# Tuning an antibody against a pilus biosynthesis protein

The starting design is an antibody Fv, a pair of heavy and light variable domains, with no reliably predicted position on its target. That target is the toxin co-regulated pilus biosynthesis protein Q C-terminal domain-containing protein from Burkholderiaceae, possibly just one domain of it.

Target sequence: MATRVTSHKTDAPDPQSSADTAVSFALVGGQSLETQLSGWAKQAGWAITWNTPDDWVVPHDYAYGTDFQSAVEKVFTQMAEDGADVRADIWKGNHSVVVDKAGVME

Starting design: VH: QVQLQQSGPRLVRPSQTLSLTCAISGDSVSTRNIRWSWIRQSPSRGLEWLGRTGYSTRWFNDYAVSVKSRITVNPDTSRNQFTLQLNSVTPEDTALYYCARETTRGGSPYLYFDYWGQGTLVTVSS VL: QSALTQPASVSGSPGQSITISCTGTSSGVGLLSSVSWYQQHPDKAPKVLLYEVSKRPSGVSSRFSGSKSGNTASLTISGLQAEDQADYHCSSAGAFGPSVFGGGTKLTVL

Computed backbone of the complex, before any changes:
């Protein structure tokens, strides 16, 4: 079982952000996935925690849209389809993403 | 029209380095978001992707796990070509080697091989 | 390393339609994120027939069509002709993962 994306609803009220519109989230080929997603998070007012030693070199440029949550979901869905050992937990109410190993199922 | 022309020796001794060259016409090895790959074919394993090089804001490589410890793929912008070096070869590396261009259409993240070199049969034998 | 399973051979008569399957695994490397198909005549390099499951590059006959259902992709060749006799390879590319190939299918036109 490959990578999973889990979006969590939090008990905390969703903070109002006026800055998260008009931002385009794109990956640049040949650069670190972790570094680029961290840059996305900073632009969007989100926090990302990278709890895996693994990182990936992005194979080519691709634009993921203007909504941070859906862009991150697309990235990790594609990684799960590729069989990568990684998962993301997305906490919309806290504007937080946690990235871990998906783990070996045994 | 994009054309890929391969060159390199057809016989390599065990433990030596296999080196092949792929010359590009009709495109540039440094074209942004184009990837340049080596693929080999043998009766026992069929087509096997070995690795790629490409340019976006910097040069990078990506290699198949099966050969990662022995392979290097290098671009050469001055000659508009890219090379394969496979170290420490054994007879199991005997195969027909192809270079190929990888591209995408319509902003898709998924690459495919749209142009292939003519192939080079390399025999690894004493 | 055939992460993608293809039948070893298929056959058909001129004018018929045939289908070649390509099945990925349910997990790990070999999932069918995007599928391309290549035709290879004897002693020739492969030539792309389809990309992104069903899209044809310019110059490829509309007799070649593709589809995908679940973890299985299919190449269909309608109106078989003698020149269709060749090997056919599927390939799957991930957005971040390596490219992988199926084991290939030899098509014989009877």
């Amino acid at each position: 079982m490959a990578t999973r994306v889990t979006s969590h609803k939090t008990d905390a009220p969703d903070p109002q952000s006026s800055a998260d519109t008009a931002v385009s989230f794109a990956l640049v080929g040949g650069q670190s996935l972790e570094t680029q997603l961290s840059g996305w998070a900073k632009q969007a007012g989100w926090a990302i925690t990278w709890n895996t030693p693994d990182d990936w070199v992005v194979p080519h440029d691709y634009a993921y849209g203007t909504d941070f949550q859906s862009a991150v979901e697309k990235v990790f869905t594609q990684m799960a389809e590729d069989g990568a050992d990684v998962r993301a937990d997305i906490w919309k109410g806290n504007h937080s993403v946690v990235v871990d190993k998906a783990g070996v199922m045994e | 029209q994009v054309q890929l022309q391969q060159s390199g020796p057809r016989l390599v001794r065990p433990s030596q380095t296999l080196s092949l060259t792929c010359a590009i016409s009709g495109d540039s090895v440094s074209t942004r978001n184009i990837r340049w790959s080596w693929i080999r074919q043998s009766p026992s394993r069929g087509l096997e992707w070995l690795g790629r090089t490409g340019y976006s804001t910097r040069w990078f490589n990506d290699y198949a796990v099966s050969v990662k410890s022995r392979i290097t793929v290098n671009p050469d912008t001055s000659r508009n070509q890219f090379t394969l070096q496979l170290n420490s070869v054994t007879p199991e590396d005997t195969a027909l080697y192809y270079c190929a261009r990888e591209t995408t259409r319509g902003g898709s993240p998924y690459l495919y091989f749209d142009y292939w070199g003519q192939g080079t049969l390399v025999t690894v034998s004493s | 390393q055939s992460a993608l399973t293809q039948p070893a051979s298929v056959s058909g008569s001129p004018g018929q339609s045939i289908t070649i399957s390509c099945t990925g695994t349910s997990s790990g490397v070999g999932l069918l994120s995007s599928v391309s198909w290549y035709q290879q005549h004897p002693d020739k390099a492969p030539k792309v027939l389809l990309y992104e499951v069903s899209k044809r590059p310019s110059g490829v006959s509309s007799r070649f069509s593709g589809s995908k259902s679940g973890n299985t992709a299919s190449l269909t060749i309608s109106g078989l002709q003698a020149e269709d006799q060749a090997d056919y390879h599927c390939s799957s590319a991930g957005a971040f993962g390596p490219s992988v190939f199926g084991g290939g299918t030899k098509l014989t036109v009877l």

All structures and outcomes here are computed predictions, not measurements. Antibody residues carry H: or L: for the heavy or light chain and are numbered sequentially along each. Target residues have no prefix.

## Round 1: H:S108→I + H:P109→V

Relative to the start, H:S108→I + H:P109→V weakens the predicted interaction. The pair puts branched, hydrophobic side chains into CDR-H3 and removes a proline that restricts the backbone. Neither version docks convincingly, so contacts cannot explain the decline.

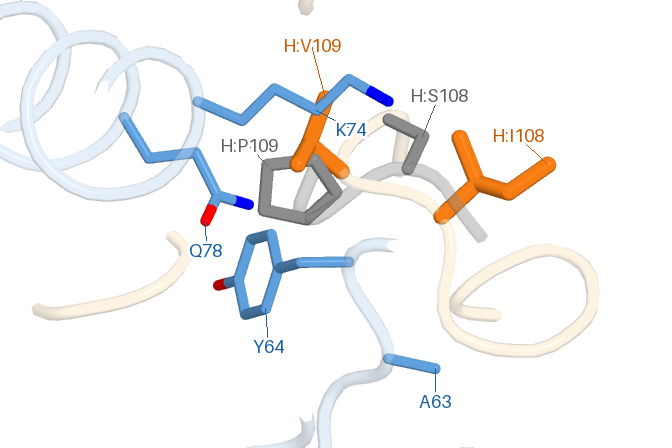
H:S108→I + H:P109→V near target A63, Y64, K74 and Q78, with the old binder laid onto the new pose, old side chains gray, new ones orange and target residues blue. Each close-up shows one of several predicted models, with close polar atoms joined by dashes; the discussion ignores those that don't recur across predictions.

## Round 2: H:S56→H + L:V29→N

The H:S56→H + L:V29→N variant is predicted to perform worse than the start. CDR-H2 gains a ring, while CDR-L1 trades a hydrophobic side chain for an amide. The placement stays uncertain, leaving the cause open, and the start remains the working design.

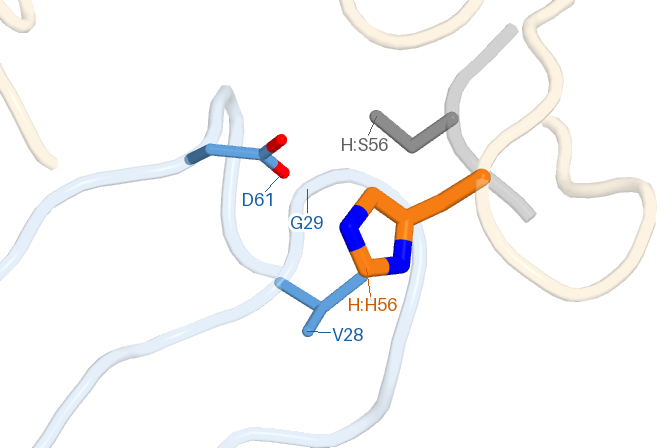
H:S56→H with target V28, G29 and D61.

## Round 3: L:L31→R

After L:L31→R, the predicted affinity is higher. The antibody now takes a defined position, in which this CDR-L1 arginine hydrogen-bonds to the backbone of A80 and rests against G83. Leucine's side chain cannot donate such a bond, so arginine plausibly supplies an anchor at the end of the target's helix. The replacement joins the working design.

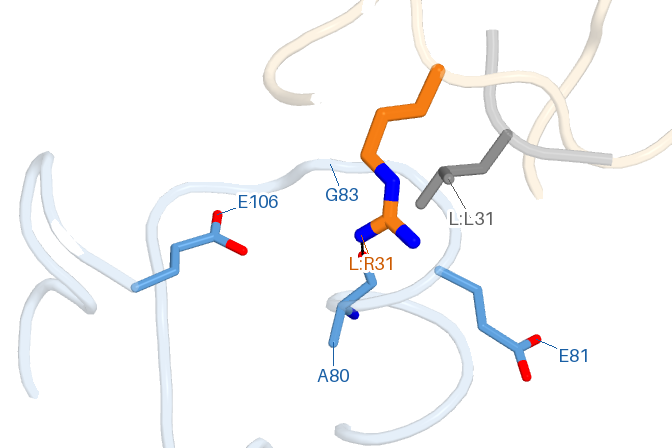
L:L31→R with target A80, E81, G83 and E106.

## Round 4: H:T104→S + L:G94→E

When H:T104→S + L:G94→E enters the working design, modelled binding declines sharply. Beforehand, H:T104 in CDR-H3 leans on target H60, and L:G94 in CDR-L3 grazes D82. Afterward, the docking is unreliable. Glutamate may repel the acidic D82, or serine may pack less well without threonine's methyl group, but the pair does not separate these effects.

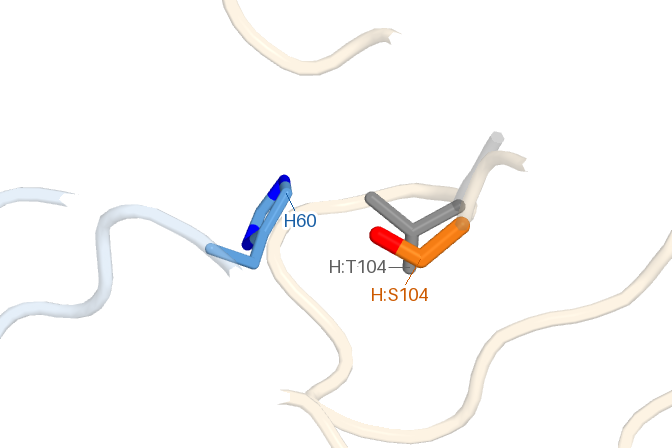
H:T104→S beside target H60, with the variant laid onto the earlier pose.

## Round 5: H:R35→M

Swapped into the working design, H:R35→M leaves predicted binding about the same. This CDR-H1 position trades a hydrogen bond to the backbone of P59 for packing against target H60. Elsewhere, H:F60 gains contact with G29 and P59, and the H:G107 backbone bonds to Y62, while H:N33 loses contact with H60 and L:F96 with target L33. The gains and losses seem to cancel, and arginine stays.

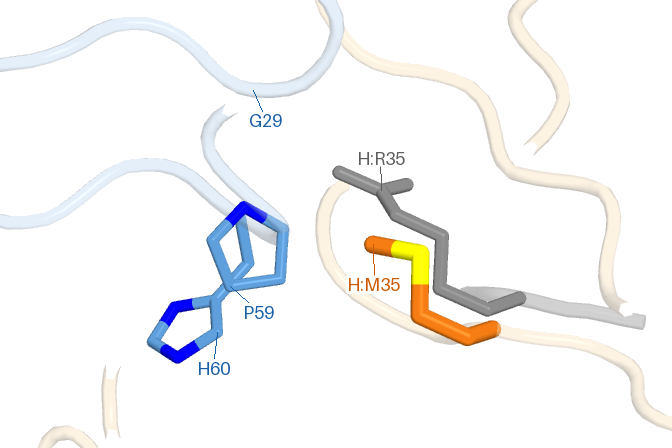
H:R35→M with target G29, P59 and H60.

## Round 6: H:F60→Y + H:P109→G

Relative to the working design, H:F60→Y + H:P109→G makes the computed interaction much weaker. Before the change, H:F60 in CDR-H2 lies against G30 and V57, and H:P109 against Y62. The variant has no dependable placement. Glycine may loosen CDR-H3, or tyrosine's hydroxyl may fit poorly at a nonpolar contact, but neither is tested alone.

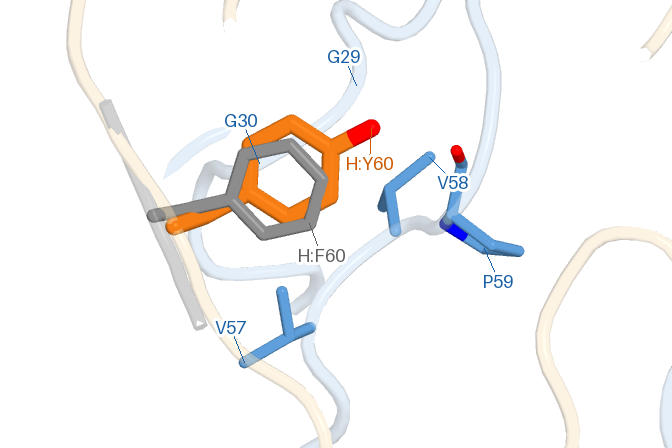
H:F60→Y near target G29, G30, V57, V58 and P59, with the variant laid onto the earlier pose.

## Round 7: H:T57→Y

The H:T57→Y variant performs worse than the working design in the predictions. Threonine in CDR-H2 hydrogen-bonds to Q31, whereas with tyrosine the antibody's position becomes uncertain. Both carry a hydroxyl, but tyrosine holds it much farther out, probably too far for the same bond.

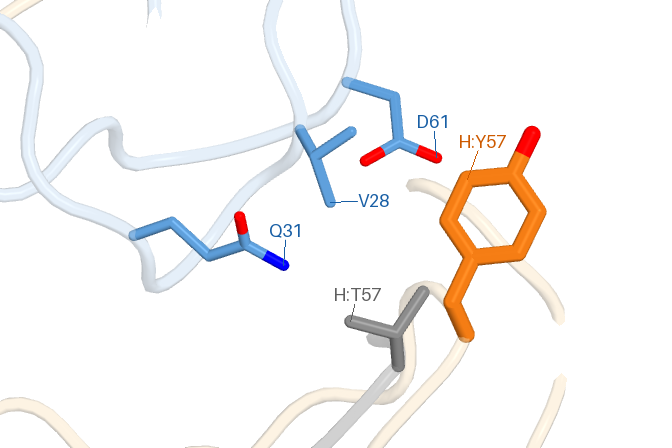
H:T57→Y with target V28, Q31 and D61.

## Round 8: H:R35→Y

After H:R35→Y, the expected affinity is far lower. The arrangement in which arginine bonds to the P59 backbone gives way to no clear docking. Since flexible methionine is tolerated here, the likely problem is the broad, rigid ring more than the lost charge.

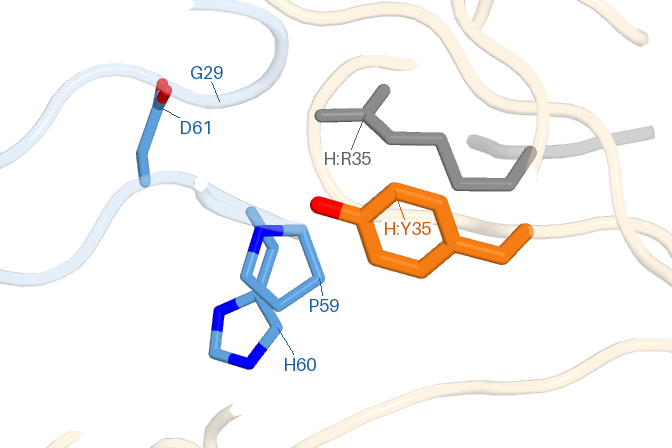
H:R35→Y with target G29, P59, H60 and D61.

## Round 9: L:R31→Y

When L:R31→Y is introduced, predicted binding declines. Tyrosine keeps the G83 contact and adds one with E81, while H:F60 reaches G29, but the hydrogen bond to A80 disappears. Extra packing apparently cannot replace that bond, or the positive charge beside an acidic stretch. The working design keeps arginine.

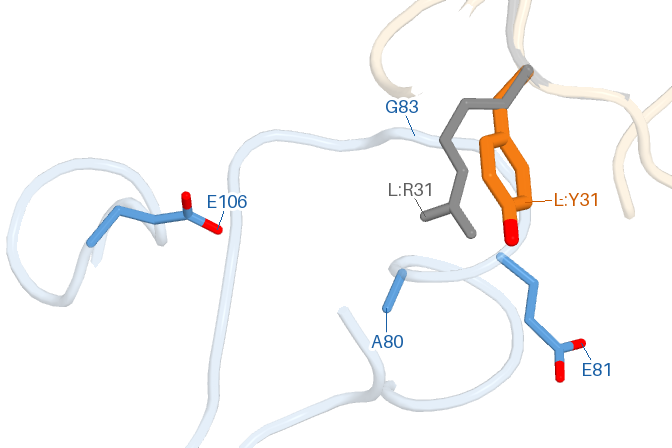
L:R31→Y with target A80, E81, G83 and E106.

## Round 10: H:R35→L

Swapped into the working design, H:R35→L boosts modelled binding. Leucine packs against P59 where arginine bonds to its backbone. H:F60 gains G29, and the backbones of H:G107 and H:P109 hydrogen-bond to target Y62 and H60 respectively, although H:T104 leaves H60. A compact hydrophobic side chain suits proline's ring and may let CDR-H3 settle better than the longer methionine does. Leucine is carried forward.

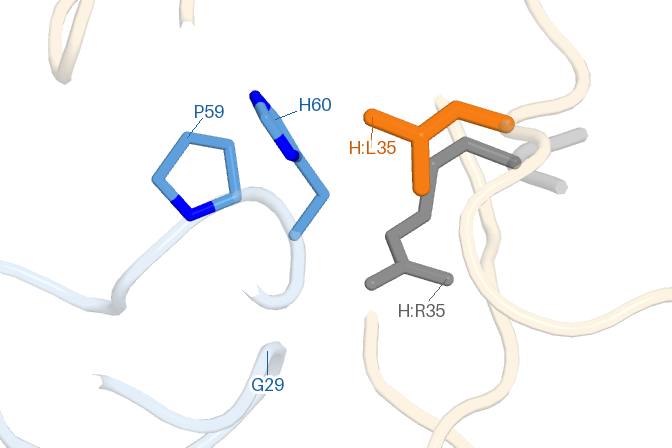
H:R35→L with target G29, P59 and H60.

## Round 11: H:T57→S

H:T57→S makes the predicted interaction neither clearly stronger nor weaker. Threonine now only brushes V28 and Q31, and serine does the same, suggesting that the methyl group contributes little. Threonine stays.

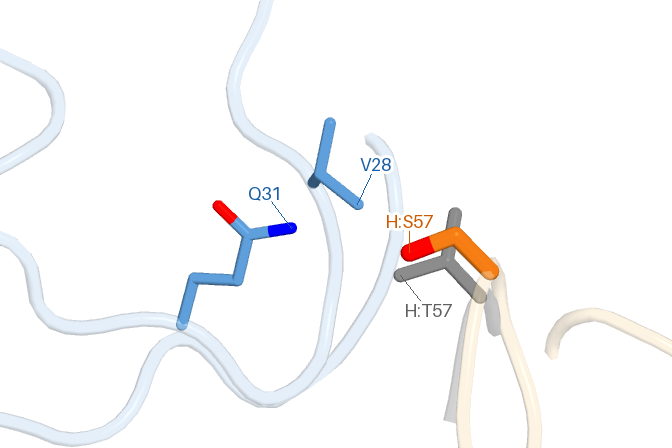
H:T57→S with target V28 and Q31.

## Round 12: H:R32→K + L:G97→R

The H:R32→K + L:G97→R variant is predicted to perform far better than the working design. In CDR-H1, the salt bridge from H:R32 to D61 goes, and lysine finds no lasting partner. In CDR-L3, L:R97 keeps glycine's backbone hydrogen bond to D82, adds a bond to that residue's backbone and packs against it. L:R31 also gains a bond to the E81 backbone and contact with D82.

These contacts suggest a firmer hold on the acidic helix end, although neither replacement can be credited alone. Both are kept.

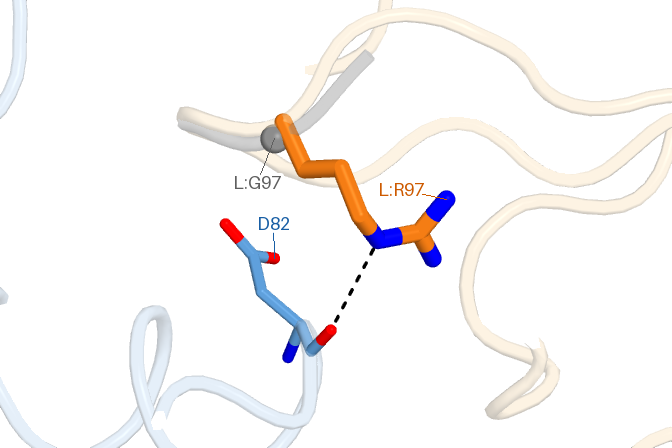
L:G97→R with target D82.

## Round 13: L:A95→Y

After L:A95→Y, the computed affinity is lower. Alanine in CDR-L3 touches Q78 and bonds through its backbone to D82. Tyrosine keeps that bond but lies against target V58, P59, H60 and Y62, also bonding to the H60 backbone.

Around it, H:F60 gains P59 and L:F96 trades V58 for W56, while D82 loses its packing with L:R31 and its bond to the L:R97 backbone. The ring's new contacts seem to cost more valuable ones, and alanine stays.

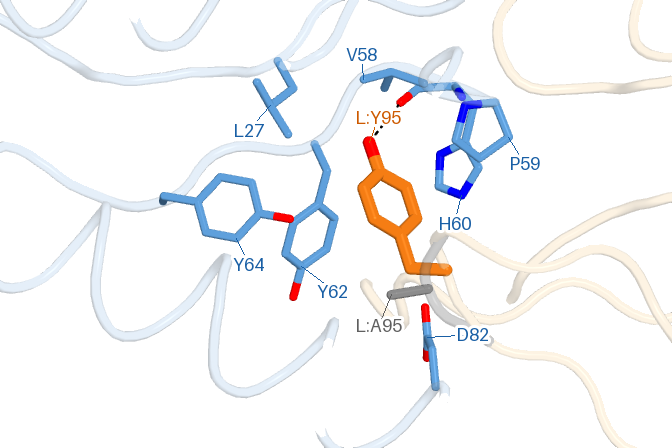
L:A95→Y with target L27, V58, P59, H60, Y62, Y64 and D82.

## Round 14: H:L35→F + H:F60→L

When H:L35→F + H:F60→L is introduced, predicted binding declines. H:F35 still meets P59, while H:L60 touches G30, V57 and P59 instead of G29 and G30. H:K32 gains a salt bridge to D61, and H:S56 and H:T57 bond to the backbones of P59 and G29 respectively.

However, hydrogen bonds from H:S56 to D61, L:G28 to G83 and L:R31 to E81 vanish. The heavy chain may be resettling at the light chain's expense, though either replacement could be responsible. Neither is kept.

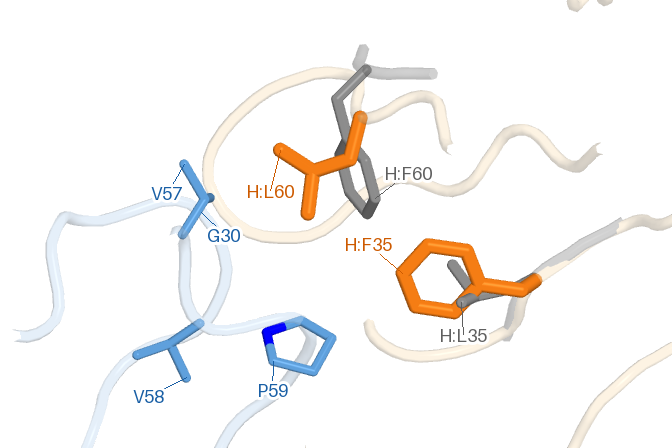
H:L35→F + H:F60→L near target G30, V57, V58 and P59, with the old binder laid onto the new pose.

## The best design: H:R32→K + H:R35→L + L:L31→R + L:G97→R

The round 12 design ranks highest, with a confidently modelled interface and predicted binding far better than the start's.

Final design: VH: QVQLQQSGPRLVRPSQTLSLTCAISGDSVSTKNILWSWIRQSPSRGLEWLGRTGYSTRWFNDYAVSVKSRITVNPDTSRNQFTLQLNSVTPEDTALYYCARETTRGGSPYLYFDYWGQGTLVTVSS VL: QSALTQPASVSGSPGQSITISCTGTSSGVGRLSSVSWYQQHPDKAPKVLLYEVSKRPSGVSSRFSGSKSGNTASLTISGLQAEDQADYHCSSAGAFRPSVFGGGTKLTVL

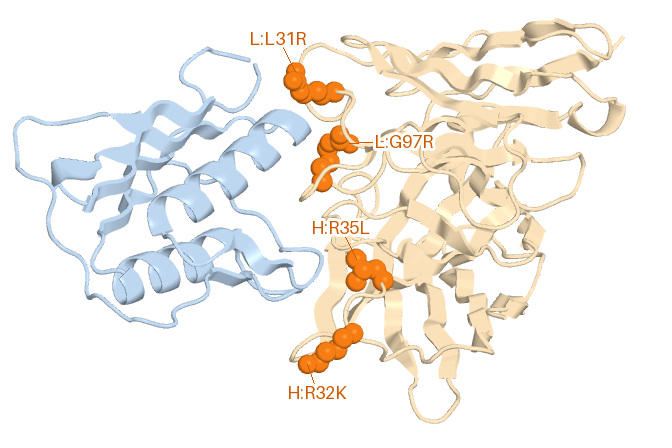
The final complex, with the target pale blue, the binder pale orange and side chains that differ from the start as orange spheres.

## What this target wants

At the acidic helix end, from A80 to G83, the predictions favor hydrogen-bond donors: arginine at L:31 and, tested only alongside H:K32, at L:97. The backbones of L:A95, L:F96 and L:R97 all bond to D82, and that of L:G28 to G83. A small residue at L:95 appears to preserve this network, while the L:F96 ring sits among hydrophobic target residues L27, V58, V75 and M79.

Along the target's loops, they favor compact, hydrophobic leucine at H:35 against P59, and a small hydroxyl side chain at H:57 near Q31. The best design also keeps H:F60 against G29 and G30, H:N33 and H:S56 bonded to D61, and H:G107, H:P109 and H:L111 along target H60 and Y62.

They disfavor tyrosine at H:35, H:57, L:31 and L:95, and added contacts that come at the cost of the light chain's hold on the helix end.